The site on PqqD, a coenzyme PQQ biosynthesis protein from Pseudomonadota, posed a mixed chemical problem. A binder had to satisfy the backbone of an exposed strand, cover the greasy side chains between that strand and the neighbouring helices, and accommodate the acidic and polar groups around them. All structures, binding predictions and outcomes described here came from computation rather than measurement.

Target sequence: MQIRSVTISPDALFQEISGEGVILDLASSSYFGLDGVGVRLWQLLQSDSNLEAACQQLINEYEVDLEQLREDILTLVGQLSEAGLVIVE

Starting nanobody (VHH) sequence: QVQLVESGGGLVQAGGSLRLSCAASGITDSNYYIGWYRQAPGKERELVAGISRRGWLTYYADSVKGRFTISRDNAKNTVYLQMNSLKPEDTAVYYCAAGEFYRGIPDYWGQGTQVTVSS

Folding the sequences together gives this model.
């Protein structure tokens, strides 16, 4: 099934510090960090849960192979979902 | 042939710092985490910190947040654990491990490196 929507968990508190992202998950009391593309992905998802739109925007911002970037983004979304930080639909 | 080789352990006084290294080779799967686990005598092994393959997502146990920093150098295929403000309760064998995200049992383990923090 293709992921259409990625919604940030209401328990995930995000703050960007010096270009790095810090997430406190209130549900698990776990501390996570985001860096690089991960910070940009999170910021895009904060304003629009449409994953395809976020992927297209990231492709425009970074000079990388389209298929490799999309695969890496899907991997990251899966990791965020397993951590309970996002809800995928 | 995934191989994980830890280094950098040793004896340090409380308040001091150590940097552990994990040289990783043979990891080809796109969905792997490298994690640092520790096991004190008589205790269960616990996940301390983890980092995703690309380094975009990291995890820290509550007991070490703000004191430990995990990072990676993709050119050297090496993951580091910078341990600052060390306390005697950080004394343990530290293992580098690779597997799925932090909720699973890692598929591969290093040999472990001893960290001893004296008061």
């Amino acid at each position: 099934m293709q992921i259409r929507s990625v919604t940030i968990s209401p328990d995930a508190l995000f703050q960007e510090i010096s270009g790095e992202g810090v997430i406190l998950d209130l549900a698990s009391s776990s501390y996570f960090g985001l860096d690089g593309v991960g910070v940009r992905l999170w910021q895009l998802l904060q304003s629009d849960s449409n994953l395809e739109a976020a992927c297209q925007q990231l492709i425009n911002e970074y000079e990388v192979d389209l298929e490799q970037l999309r695969e890496d983004i899907l991997t990251l979304v899966g990791q965020l979902s397993e951590a309970g930080l996002v809800i995928v639909e | 042939q995934v191989q994980l080789v830890e280094s950098g352990g040793g004896l340090v006084q409380a308040g001091g710092s150590l940097r552990l290294s994990c040289a990783a080779s043979g990891i080809t799967d796109s969905n792997y985490y490298i994690g640092w686990y520790r096991q004190a005598p008589g205790k269960e092994r616990e996940l301390v910190a983890g980092i995703s393959r690309r380094g975009w997502l990291t995890y820290y146990a509550d007991s070490v947040k703000g004191r430990f920093t995990i990072s990676r150098d993709n050119a050297k295929n090496t993951v580091y654990l910078q341990m600052n403000s060390l306390k005697p309760e950080d004394t343990a064998v530290y293992y580098c491990a690779a597997g799925e995200f932090y909720r699973g049992i890692p598929d591969y383990w290093g040999q472990g490196t001893q960290v001893t923090v004296s008061s």

Residues are numbered sequentially along each chain, not by an antibody scheme. In the starting model, the backbones of binder Trp56 and Thr58 in CDR2 and framework Tyr60 hydrogen-bonded to those of target Asp35, Gly33 and Tyr31, respectively. Binder Trp56 and Leu57 lay against hydrophobic residues, while Arg53 and Arg54 paired with target Asp72. CDR1 met target Thr75 and Gln79, and CDR3 reached target Phe32, Glu82 and Ala83. Each trial introduced substitutions into the best design so far and was judged against it.

In trial 1, S30R with R53Y was predicted to be advantageous, and both were kept. In CDR1, binder Ser30 had only grazed the target, whereas Arg30 lay against target Gln68 and formed a salt bridge with Asp72. Binder Tyr53 gave up the bridge that Arg53 had made to that aspartate, and Asn31 gained a backbone hydrogen bond to target Gln79. Position 30 may have been a better place from which to reach the acid, although neither substitution was tested alone.

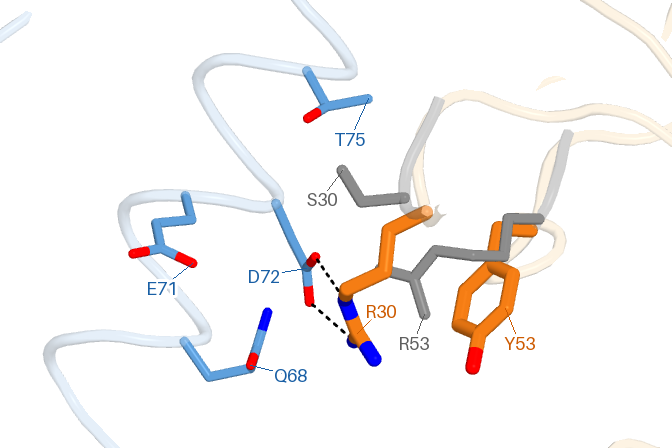
S30R and R53Y near target Gln68, Glu71, Asp72 and Thr75, with old side chains in gray, new ones in orange and target residues in blue. Throughout, dashed lines are the polar contacts of just the one model drawn; the description keeps to bonds found in a majority of the models.

Trial 2 combined W56Y with Y102F and was predicted to bind worse. Binder Tyr56 retained tryptophan's contacts with target Val37, Asp72 and Leu76 and added a hydrogen bond to Asp72, while Arg30 gained a salt bridge to target Glu71. In CDR3, Phe102 still touched target Phe32 and Ala83. The contacts did not explain the decline, though a smaller ring at 56 might have covered the hydrophobic surface less fully.

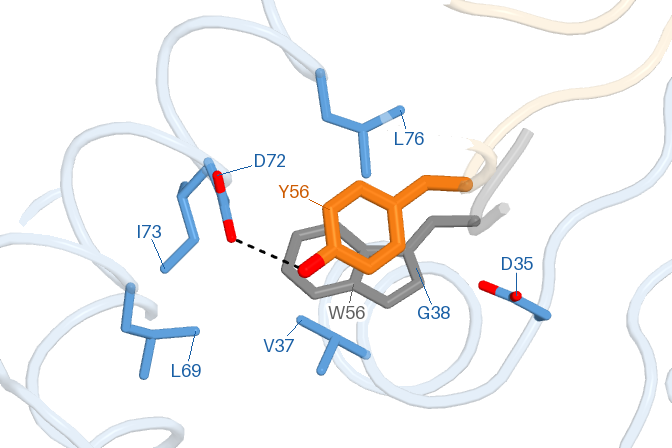
W56Y among target Val37, Asp72 and Leu76.

R30P and Y59F, in trial 3, were predicted to be damaging. Proline at binder position 30 lost the contacts with target Gln68 and Asp72, whereas Phe59 in CDR2 rested on target Phe32 as tyrosine had. The missing salt bridge seemed the likelier cause.

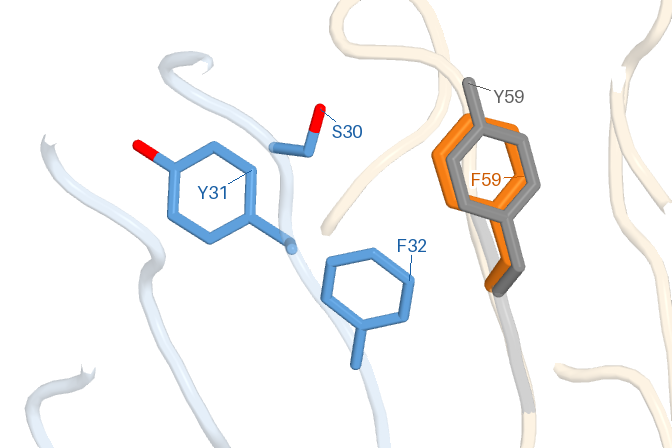
Y59F beside target Ser30, Tyr31 and Phe32.

Trial 4 introduced Y59L and Y102V, which were predicted to be tolerated, with no clear change, and were not adopted. Binder Leu59 maintained contact with target Phe32, while the shorter Val102 reached only target Ala83. Aromatic rings therefore appeared dispensable at these two positions.

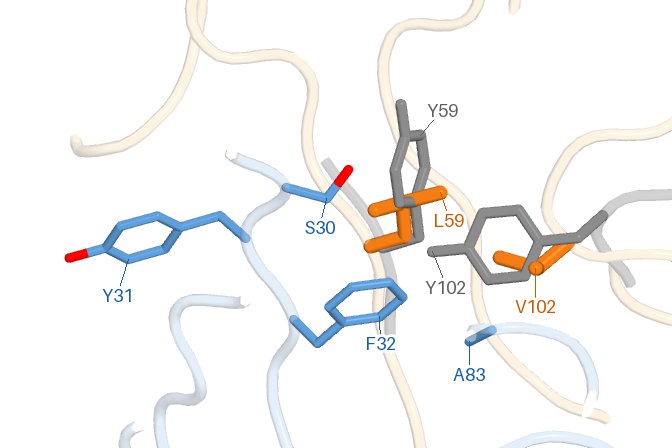
Y59L and Y102V near target Phe32 and Ala83.

With R30S, Y102F and G104S, the design in trial 5 was predicted to bind worse. Restoring binder Ser30 removed the salt bridge to target Asp72, and Asn31 lost its backbone hydrogen bond to target Gln79. Binder Phe102 gained a backbone hydrogen bond to target Glu82, while position 104 remained out of lasting contact. The CDR1 losses plausibly outweighed the gain.

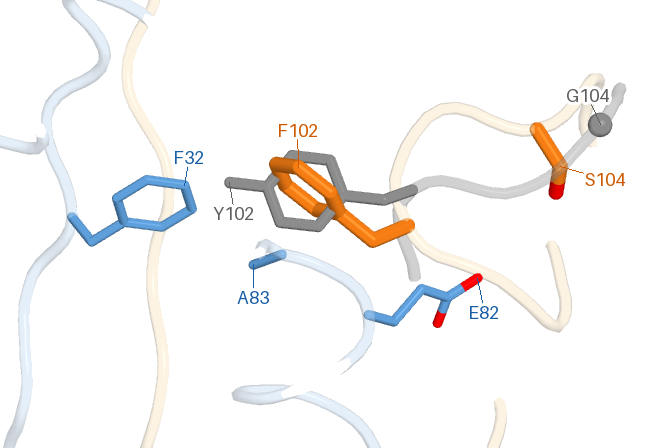
Y102F and G104S near target Phe32, Glu82 and Ala83.

In trial 6, R54K with G55R was predicted to be severely damaging. Binder Lys54 preserved the salt bridge to target Asp72, and Arg55, like glycine, only brushed target Asp35, so the contacts offered no explanation. Glycine can adopt backbone angles that other residues resist, and this CDR2 turn may have depended on them.

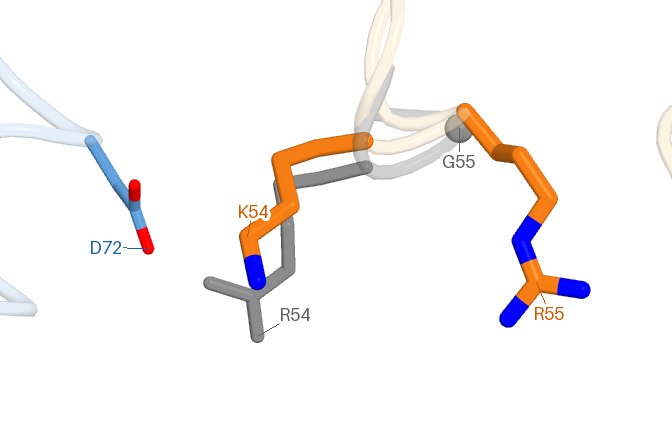
R54K and G55R with target Asp72.

Trial 7 brought together R30I, L57P and Y102F, and was predicted to bind far worse. No reliable complex was obtained. Binder Leu57 had nestled among target Phe32, Leu76, Gln79 and Leu80. Proline could have both underfilled that space and distorted the paired strand, while isoleucine at binder position 30 could not form a salt bridge.

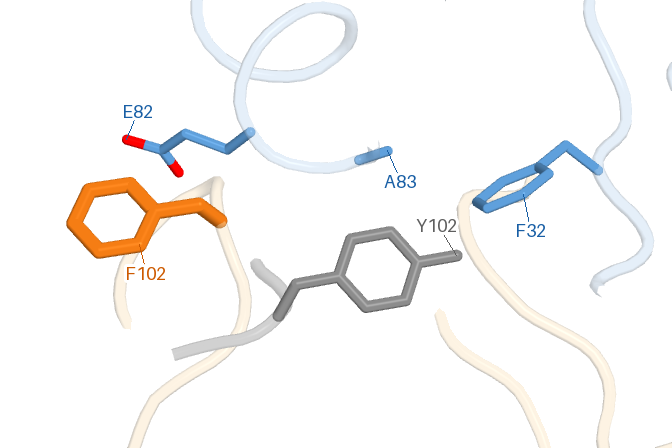
Y102F near target Phe32, Glu82 and Ala83, with the variant laid onto the earlier design's pose.

W56F and Y59L, in trial 8, were predicted to bind worse. Binder Phe56 kept the backbone bond to target Asp35 and the contacts with Val37, Asp72 and Leu76, and Leu59 still met target Phe32. Because Y59L had been tolerated in trial 4, albeit with another partner, suspicion fell on the loss of tryptophan's broad ring.

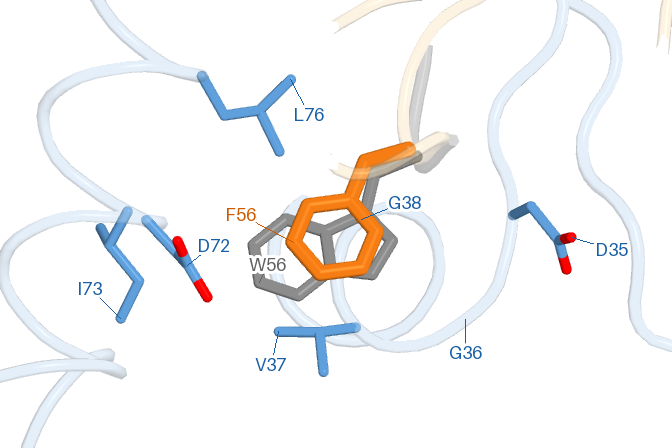
W56F among target Asp35, Val37, Asp72 and Leu76.

Trial 9 paired N31V with Y59F and was predicted to be strongly damaging. The binder could no longer be placed with confidence. Its Asn31 had hydrogen-bonded to target Thr75 and, through the backbone, to Gln79. Valine's wholly nonpolar side chain may have suited this polar patch poorly, although Y59F could also have contributed.

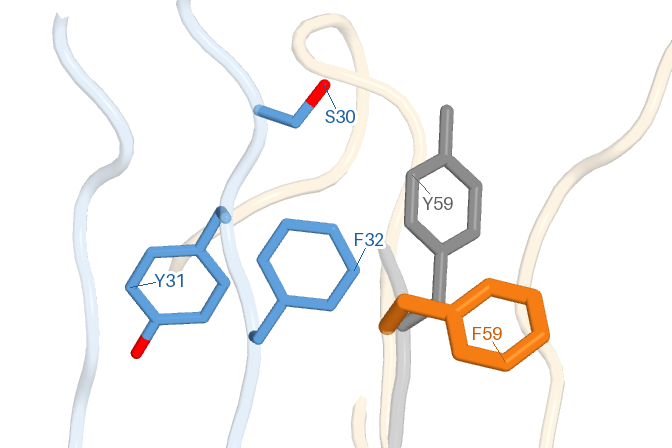
Y59F near target Tyr31 and Phe32, with the variant laid onto the earlier design's pose.

For S52R with R103Y, in trial 10, the prediction was much worse binding, without a dependable complex. Binder Ser52 in CDR2 had only skimmed target Gln79, as Arg103 in CDR3 had target Glu82, so lost contacts explained little. Arginine may have been too long for position 52, and tyrosine removed a positive charge near an acid.

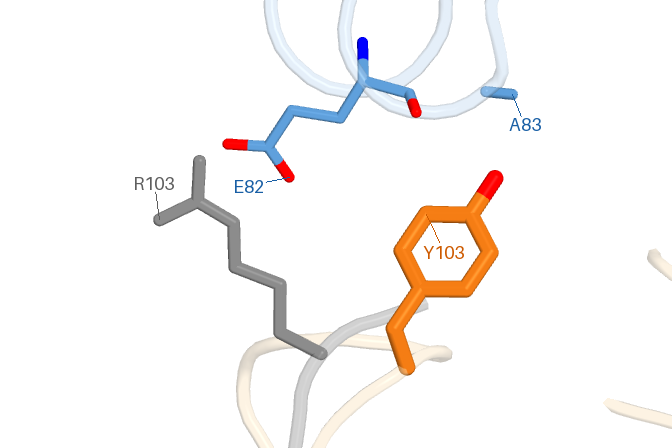
R103Y near target Glu82 and Ala83, with the variant laid onto the earlier design's pose.

Trial 11 made R30S and S52D, which were predicted to be damaging. As in trial 5, the binder lost its salt bridge to target Asp72 and the backbone bond from Asn31 to target Gln79. Binder Asp52 made only marginal contact with that glutamine and brought negative charge toward an already acidic surface.

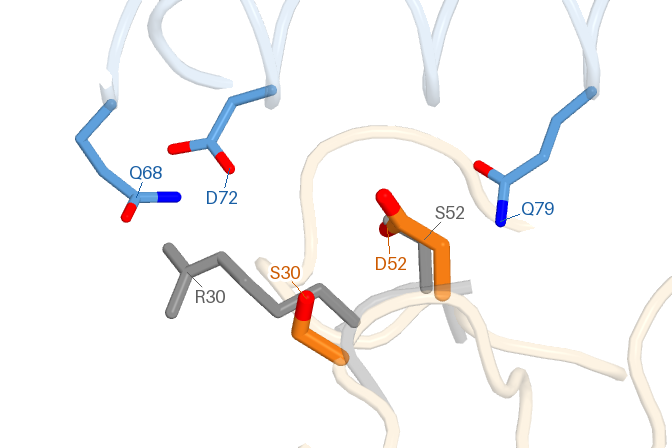
R30S and S52D near target Gln68, Asp72 and Gln79.

In trial 12, R30K with L57H was predicted to bind far worse, and the binding geometry became uncertain. Lysine conserved the charge at binder position 30. Histidine, however, put a polar ring where binder Leu57 had met target Phe32, Leu76 and Leu80, making it the more probable cause.

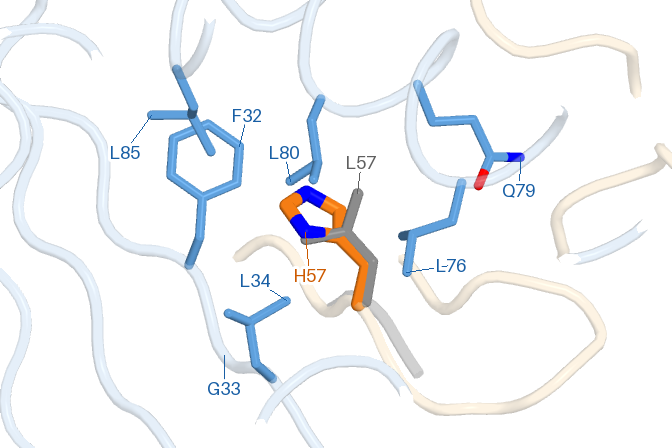
L57H near target Phe32, Leu76 and Leu80, with the variant laid onto the earlier design's pose.

L57Y and Y59L, in trial 13, were predicted to be severely damaging, and no trustworthy arrangement emerged. Given the earlier tolerance of Y59L, the likely difficulty was binder Tyr57, whose rigid ring may have been too large for leucine's niche between the target's strand and helix.

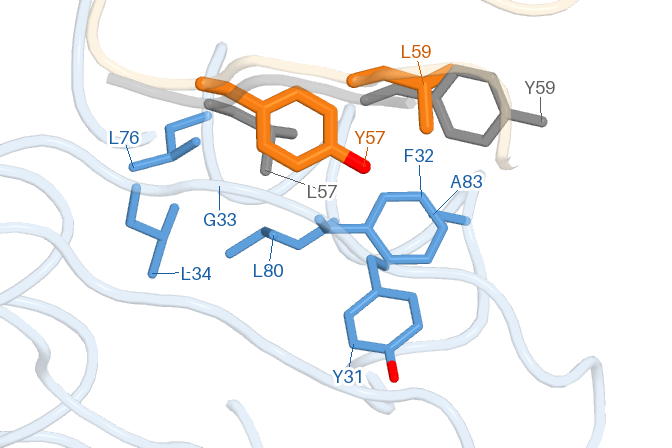
L57Y and Y59L near target Phe32, Leu34, Leu76 and Leu80.

Trial 14 combined N31T with S52N and was predicted to bind better, becoming the best design so far. Binder Thr31 exchanged asparagine's hydrogen bond to target Thr75 for close packing and kept the backbone bond to Gln79. Binder Asn52 hydrogen-bonded to that glutamine, which serine had scarcely reached, and Trp56 gained contact with target Ile73. Compact, neutral polar groups seemed to suit this patch, as threonine resembles the valine of trial 9 in shape but carries a hydroxyl. The separate contributions remained unresolved.

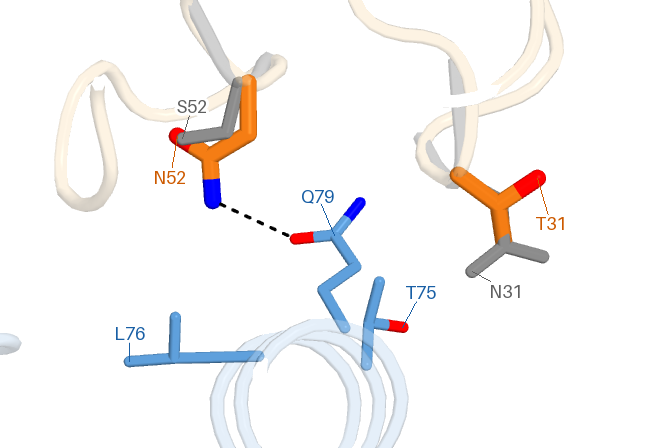
N31T and S52N beside target Thr75, Leu76 and Gln79.

L57M with F101K, in trial 15, was predicted to bind much worse and gave no credible complex. Binder Phe101 in CDR3 had lacked a persistent target contact, whereas Leu57 sat at the hydrophobic centre. Methionine is also hydrophobic but unbranched, suggesting that shape mattered at 57 as well as polarity.

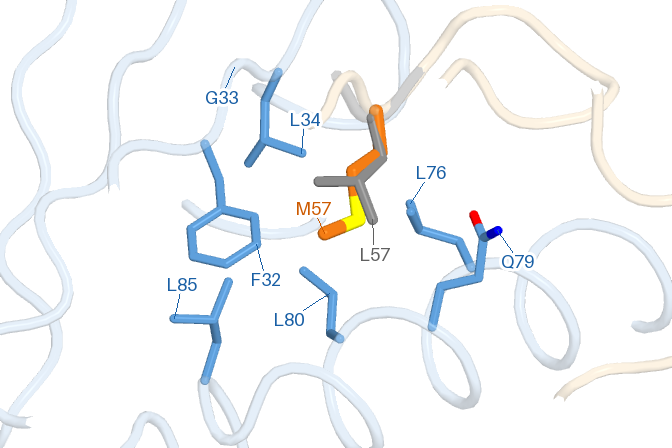
L57M among target Phe32, Leu34, Leu76 and Leu80.

In trial 16, W56Y and T58F were predicted to be damaging. Binder Tyr56 still reached target Val37 and Leu76 but lost tryptophan's contacts with Leu69, Asp72 and Ile73. Binder Phe58 kept the backbone pairing with target Gly33 and traded threonine's side-chain hydrogen bond for packing against Gly33 and Leu34. Elsewhere, binder Arg30 lost its bridge to target Asp72, and Arg103 its bond to the backbone of target Glu82. The result again fitted a preference for tryptophan at 56.

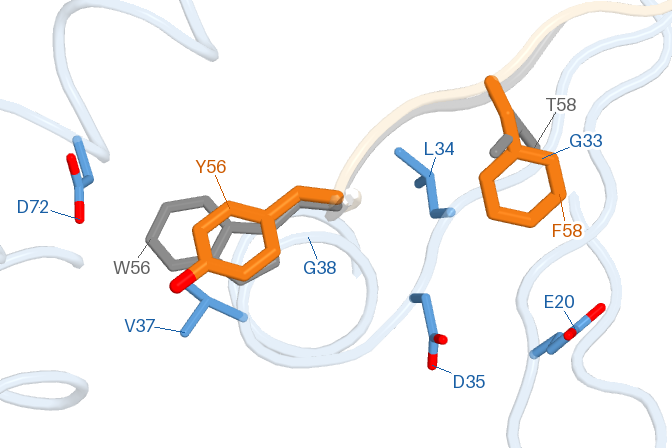
W56Y and T58F near target Gly33, Leu34, Val37 and Asp72.

Trial 17 joined G55I to Y102F and was predicted to bind far worse, with no convincing placement of the binder. Binder Gly55 had hardly contacted the target, so a strained turn was a plausible cause, as in trial 6. Y102F had preserved its packing in earlier models but appeared only in unfavorable combinations, and so could not be cleared.

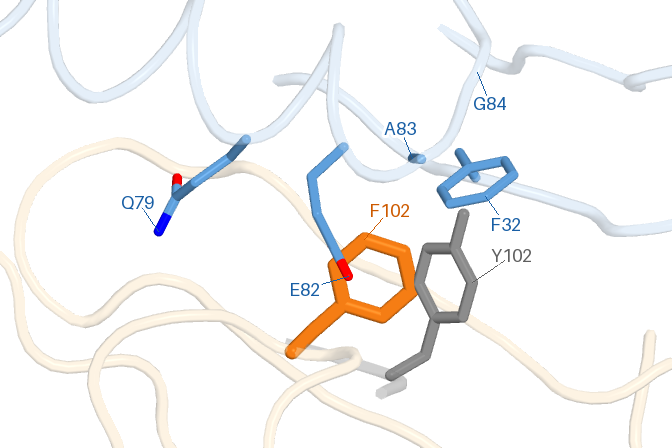
Y102F near target Phe32, Glu82 and Ala83.

Y33I, T58L and F101K, in trial 18, were predicted to be advantageous, and all were retained. In CDR1, binder Ile33 lay against target Gln79, with which Tyr33 no longer had stable contact. Binder Leu58 kept the backbone pairing with target Gly33 and replaced threonine's side-chain hydrogen bond with packing. Binder Lys101 formed a salt bridge with target Glu82, which phenylalanine could not do. Binder Arg103 shifted from the backbone of target Glu82 to that of Ala83 and gained a bridge to Asp25, while Tyr102 lost contact with target Ala83. No substitution could be credited alone, but the presence of F101K here pointed further to L57M as the problem in trial 15.

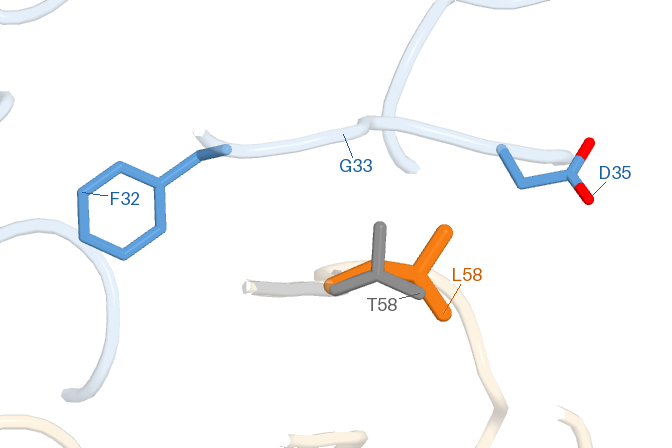
T58L beside target Phe32, Gly33 and Asp35.

The design from trial 18 was the best overall. It carried S30R, N31T, Y33I, S52N, R53Y, T58L and F101K, had a confidently modelled interface, and was predicted to bind far better than the starting nanobody.

Final sequence: QVQLVESGGGLVQAGGSLRLSCAASGITDRTYIIGWYRQAPGKERELVAGINYRGWLLYYADSVKGRFTISRDNAKNTVYLQMNSLKPEDTAVYYCAAGEKYRGIPDYWGQGTQVTVSS

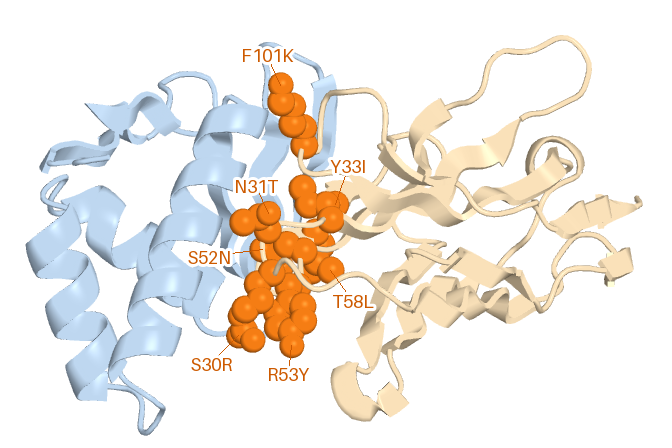
The whole final complex, with the target in pale blue, the binder in pale orange and side chains that differ from the start as orange spheres.

For this target, the predictions favored a binder whose backbone at 56, 58 and 60 paired with the exposed strand, with Trp56 spread across the helical surface and Leu57 fitted among target Phe32, Leu76 and Leu80. Around that core, they favored positive side chains facing the acids: binder Arg30 and Arg54 at target Asp72, Lys101 at Glu82 and Arg103 at Asp25. Target Thr75 and Gln79 were best served by compact, neutral polar residues at binder positions 31 and 52, with isoleucine at 33 alongside. Positions 58, 59 and 102 accepted aliphatic side chains.

Although substitutions were always tested in combination, the predictions argued against replacing binder Leu57 or Gly55, shrinking Trp56, giving up Arg30, or placing valine at 31 or a charge at 52. Preserving a residue's contacts did not by itself preserve predicted binding.